User: How can an antibody grip a site that mixes hydrophobic side chains with both positive and negative charges? The target is a DUF2288 domain-containing protein from Polyangiaceae.

Target: MREQLAKTLGEVFWTDLRAHAVRDGVILVAADLDLLDVGEAIAANDAAKVQAWIAAGKLTKPTAEDLARWPLQLDLRFLSLVVAPFVLVRRPASPPPS

Starting Fv: VH: QVQLQESGPGLVKPSQTLSLTCSFSGFPNITDWDIIGWIRQPSGKGLEWLAHIYLDGRTVYNPSLKSRLTISKDTSKNQVSLKITSVTAADTAVYFCAHTWYYSFFFDYWGQGTLVTVSS VL: DIQMTQSTSSLSASVGDRVTITCRASQSIDNFLNWYQQKPGKAVKLLIYYASNLYSGVPSRFSGSGSGTDYTLTISSLQQEDFATYFCQQFYDYPYTFGQGTKLEIK

Expert: It has to cover nonpolar surface while finding partners for the polar groups it buries. Every gain, loss or tie described here, like every structure, is computed rather than measured. Numbering is sequential along each chain; binder residues carry VH or VL, and all others belong to the target.

User: The start, our first reference, has no reliable pose to show contacts. Rate VH P28S + VL F91V: predicted to help, hurt, or be neutral?

Expert: Predicted to hurt. The pose remains uncertain, so contacts cannot explain why. The start stays the reference.

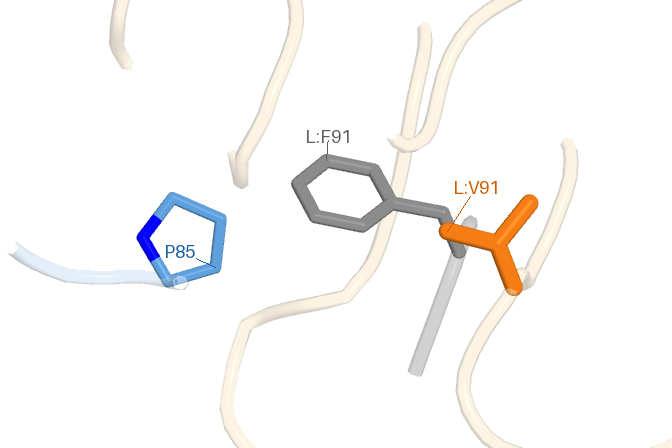
VL F91V near P85, with the old side chain gray, the new orange and the target blue. Here and below, any dashes link polar atoms that lie close in one sampled model; the text goes by what most predictions agree on, which may be fewer bonds.

User: Please tell me whether VH Y54R + VH F105A, also without known prior contacts, tends to improve or spoil binding.

Expert: It improves predicted binding greatly and becomes the reference. VH R54 forms a salt bridge with D24, despite lying near positive K61, and VH A105 grazes P85 and F86. Perhaps an aromatic ring obstructed docking, but neither mutation can be credited alone.

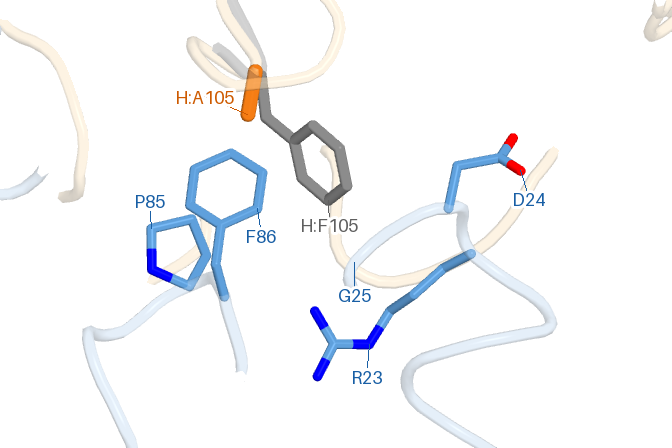
VH F105A beside R23, D24, P85 and F86.

User: VH R58 pairs with D24, and VL Y55 brushes N45. Would VH R58L + VL Y55R bind any differently from the reference?

Expert: Yes, far more weakly in the model. VH L58 rests against L67, while VL R55 finds no stable partner. The pose shifts, and VH D32 and VH D56 lose their bonds to K61. Losing charge pairs probably contributes.

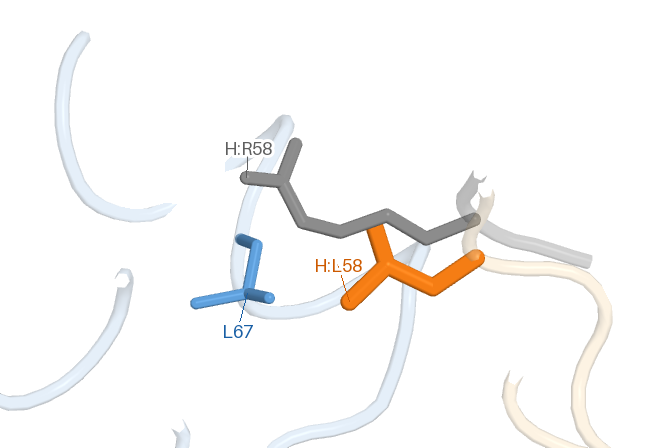
VH R58L near L67, with the old binder overlaid on the new pose.

User: VH T31 lightly touches Q51, as VH V60 does D24. Does VH T31N + VH V60R reduce binding?

Expert: No, predicted binding increases, and both mutations carry forward. VH N31 hydrogen-bonds to Q51, while VH R60 pairs with D24 and bonds to the V22 backbone. Together these apparently outweigh a lost salt bridge between VH D32 and K61.

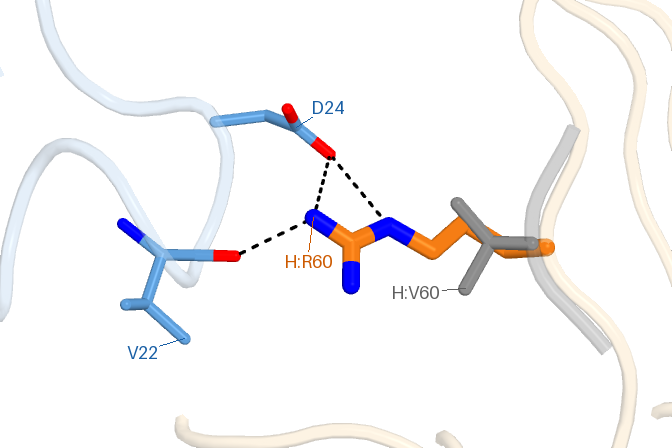
VH V60R with V22 and D24.

User: VH D56 pairs with K61, and VL Y50 lies against A84 and P85. Does VH D56S + VL Y50F help, hurt, or do neither?

Expert: It is predicted to hurt badly, leaving no reliable pose. Serine lacks the charge and phenylalanine the hydroxyl of the residues they replace; either loss could matter.

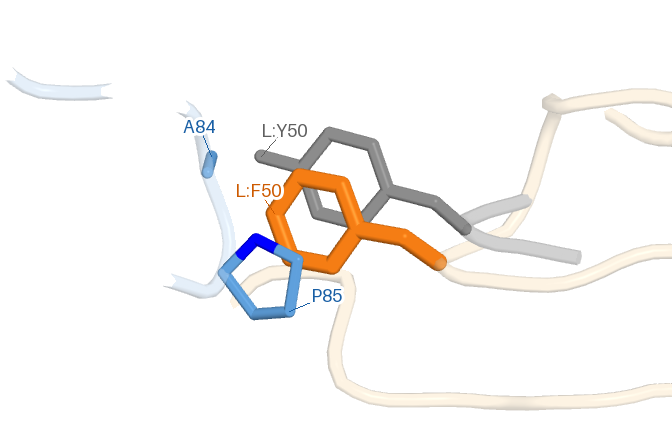
VL Y50F with A84 and P85.

User: VH W33 nestles against I27, I54, L59, T60 and K61; VH S104 skims N45 and F86. Does VH W33M + VH S104P tend to improve or spoil binding?

Expert: It severely spoils modelled binding. In a shifted pose, VH M33 meets K61 and T63, and VH P104 meets D24. Other contacts form, but bonds to Q51 and K61 disappear. Methionine may cover the hydrophobic patch poorly, or proline may distort its loop.

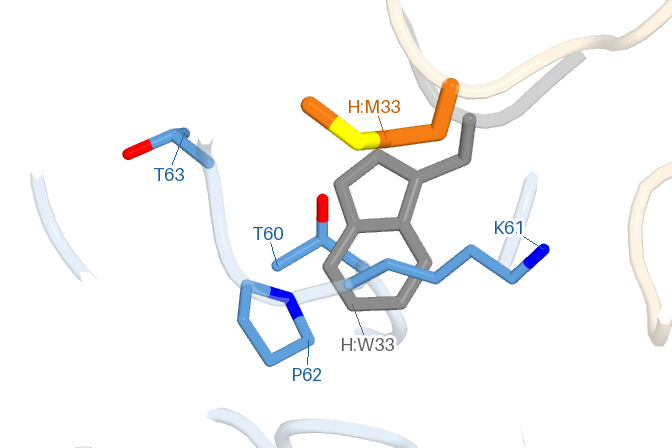
VH W33M near T60, K61, P62 and T63, with the old binder overlaid on the new pose.

User: Would VH D56Y alone, replacing that partner of K61, change binding?

Expert: Yes, predicted binding is far weaker, with no dependable pose. The position probably needs a negative charge beside the lysine, lacks room for a ring, or both.

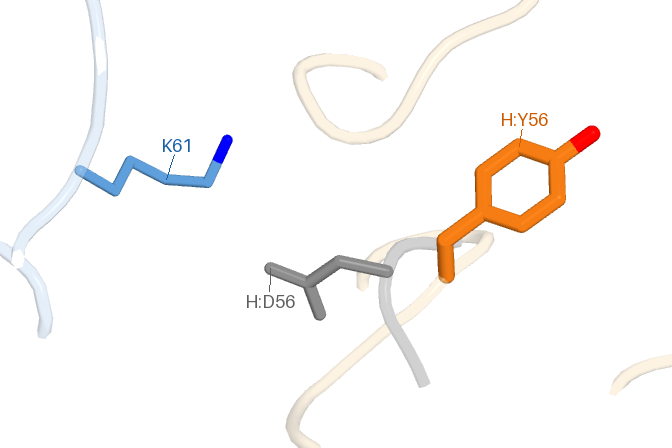
VH D56Y beside K61.

User: VH D32 makes a backbone hydrogen bond with K61, and VH R54 pairs with D24 near K61. Does VH D32W + VH R54Y reduce binding?

Expert: Yes, the predicted drop is large, and no trustworthy pose emerges. The added rings may crowd this charged region, though their effects cannot be separated.

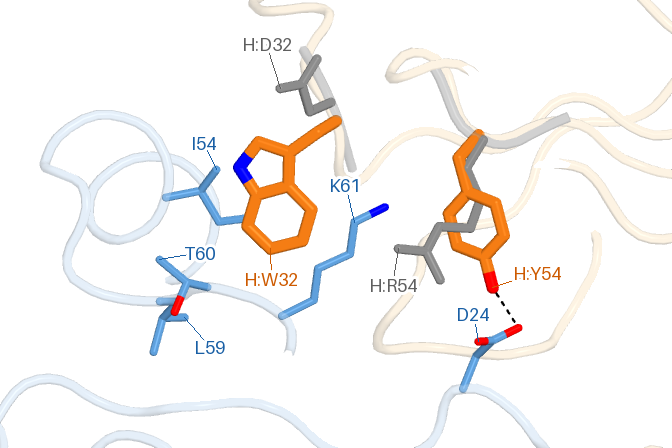
VH D32W + VH R54Y with D24, I54, L59, T60 and K61.

User: With VH D56 pairing with K61 and VH S104 grazing N45 and F86, how does VH D56Y + VH S104T rate: helpful, harmful, or neutral?

Expert: Very harmful, by prediction. VH Y56 has no lasting contact, while VH T104 touches what serine did. VH D32 and VH R54 gain contacts with K61, and VH Y102 loses its packing against V26. The tyrosine substitution is the likelier cause, since it also hurts alone.

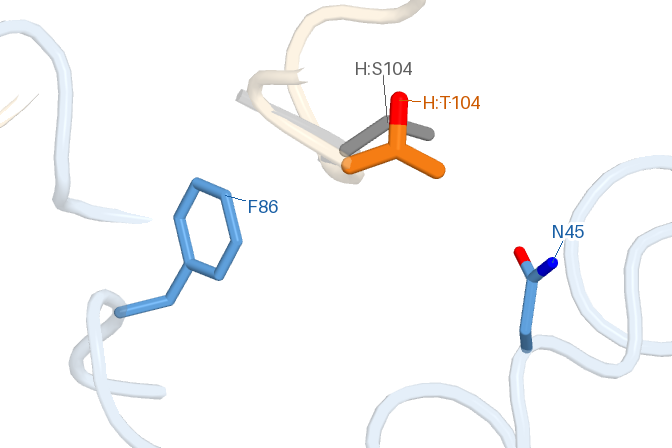
VH S104T with N45 and F86.

User: VH N31 bonds to Q51, and VH W33 covers the patch around I27. Could you say whether VH N31L + VH W33S improves or spoils binding?

Expert: It is expected to spoil it greatly, and the pose becomes uncertain. Leucine's side chain cannot hydrogen-bond and serine covers little surface, so both may contribute.

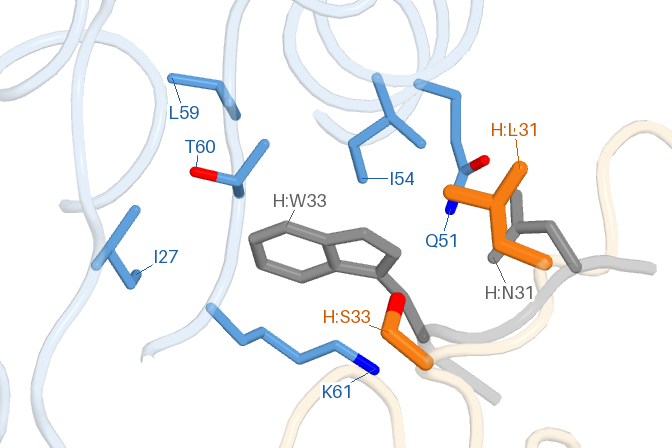
VH N31L + VH W33S overlaid on the earlier pose, near I27, Q51, I54 and K61.

User: Would VH W33D, at that same patch, bind differently from the reference?

Expert: Yes, far more weakly in the prediction, without a settled pose. A small, charged side chain probably suits this nonpolar surface poorly. All three replacements are consistent with a need for tryptophan's broad ring.

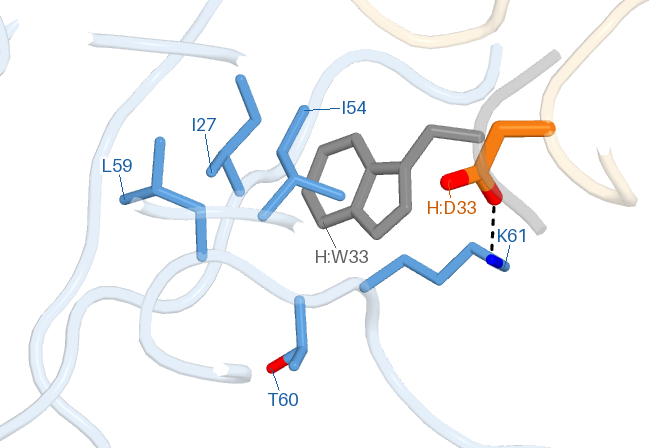
VH W33D with I27, I54, L59, T60 and K61.

User: VL Y50 rests on A84 and P85. Does VL Y50L reduce binding?

Expert: No, predicted binding roughly holds, and the reference stays. Leucine only brushes those residues, but VH A105 settles against P85 and VL F32 against A84, which may compensate.

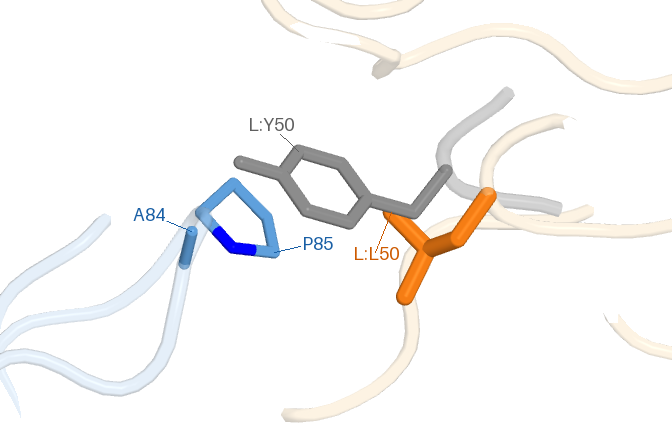
VL Y50L with A84 and P85.

User: VL F32 sits against R23 and P85. Rate VL F32V: helps, hurts, or neutral?

Expert: It helps predicted binding, and this design becomes the reference. VL V32 contacts A84 and P85. VH A105 gains packing against P85 and VL D30 against A84, while VL Y49 bonds to the A44 backbone. VL Y50, VL F91 and VL Y94 lose contacts, but the smaller side chain may let the surfaces fit better overall.

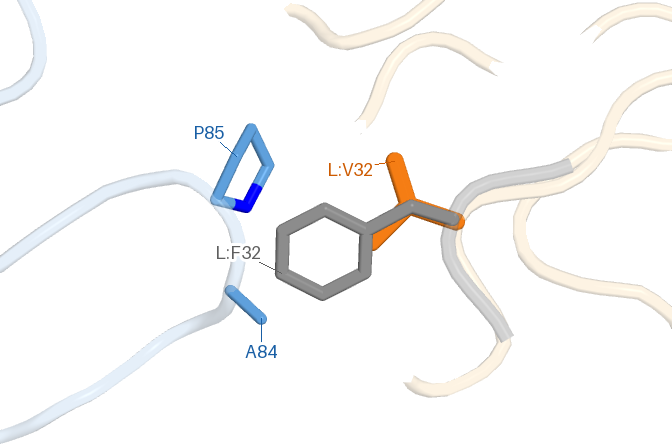
VL F32V near A84 and P85, with the old binder overlaid on the new pose.

User: VL D93 just reaches R23. Does VL D93N tend to improve or spoil binding?

Expert: Seemingly neither in the model, so it is not kept. Asparagine touches R23 just as lightly, suggesting that the charge matters little here.

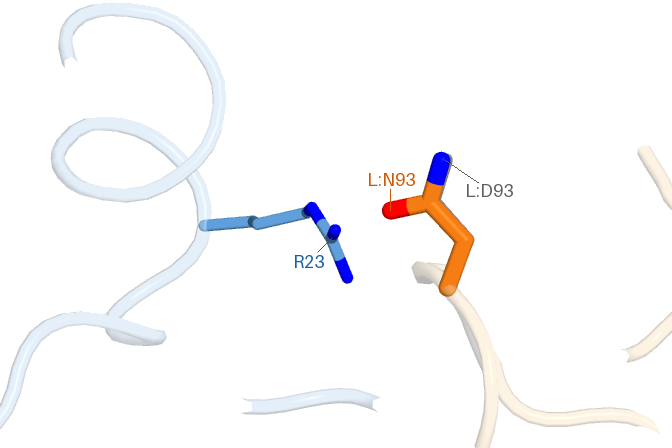
VL D93N beside R23.

User: VH R60 engages V22, R23 and D24, while VH A105 lies against P85 and F86. Would VH R60A + VH A105R bind any differently?

Expert: No, predicted binding is essentially unchanged, and the reference stands. VH A60 loses contact, but VH R105 keeps alanine's partners and bonds to the R23 and D24 backbones. VL contacts grow at R23 and D24 and recede at A44 and A84. Gains and losses plausibly cancel.

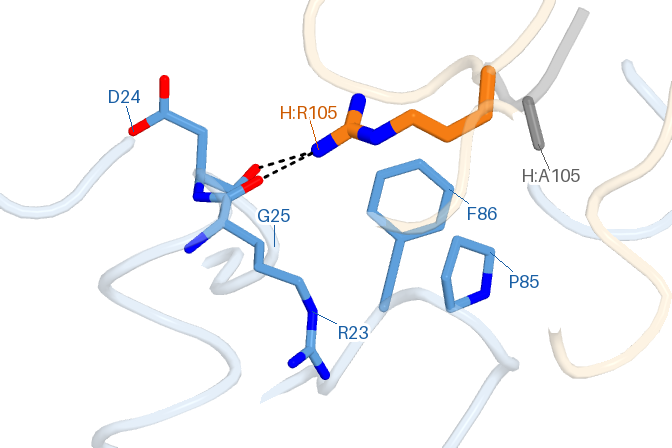
VH A105R with R23, D24, P85 and F86.

User: VH R54 lies against D24 and forms a salt bridge with it, close to K61. Does VH R54G reduce binding?

Expert: No, computed binding stays about level, so the reference remains. Glycine makes no stable contact, but VH R58 bonds to the P62 backbone and VL Y94 engages D24. These contacts, and less repulsion from K61, may offset the lost bridge.

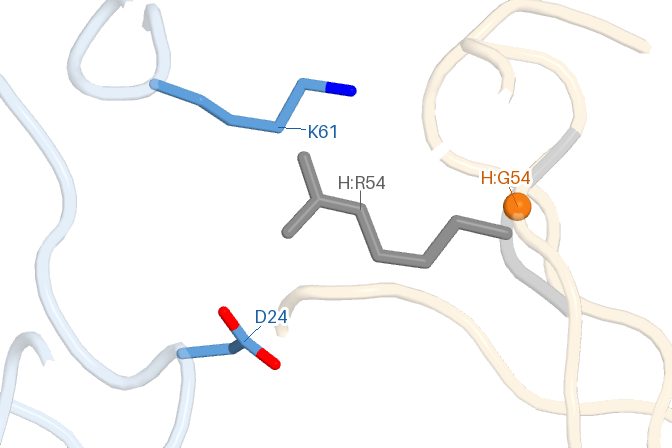
VH R54G with D24 and K61.

User: Which design ranks best overall?

Expert: The one carrying VH T31N + VH Y54R + VH V60R + VH F105A + VL F32V. It is predicted to bind far better than the start, with a confidently modelled interface.

Its sequence: VH: QVQLQESGPGLVKPSQTLSLTCSFSGFPNINDWDIIGWIRQPSGKGLEWLAHIRLDGRTRYNPSLKSRLTISKDTSKNQVSLKITSVTAADTAVYFCAHTWYYSAFFDYWGQGTLVTVSS VL: DIQMTQSTSSLSASVGDRVTITCRASQSIDNVLNWYQQKPGKAVKLLIYYASNLYSGVPSRFSGSGSGTDYTLTISSLQQEDFATYFCQQFYDYPYTFGQGTKLEIK

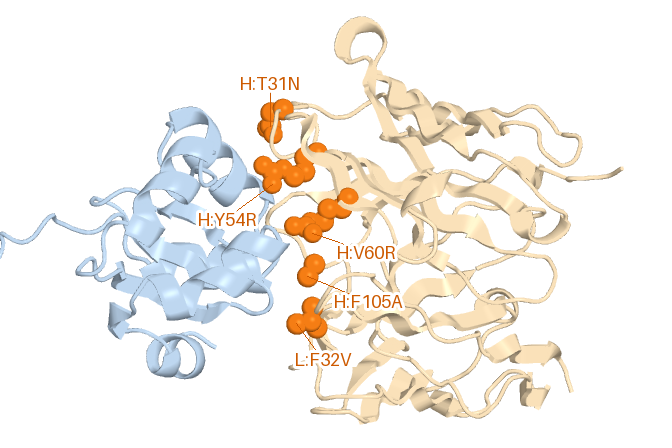
The whole complex, with the target pale blue, the binder pale orange and side chains differing from the start as orange spheres.

User: What does this target want from a binder?

Expert: The predictions most clearly favor a broad aromatic at VH 33, against I27, I54 and L59, and an acid at VH 56, facing K61. Beside A84 and P85, they prefer compact valine to phenylalanine at VL 32.

Paired mutations give less direct support to a hydrogen-bonding residue at VH 31 for Q51, aspartate at VH 32, and arginines around D24, although VH R54 itself is dispensable. VH 105 accommodates alanine or, alongside VH A60, arginine. VH Y102 and VH Y103 also supply packing and hydrogen bonds in the model, but no design tests them.

The predictions argue against shrinking or charging VH W33, putting a ring in place of VH D56, and combinations that strip K61 of its partners.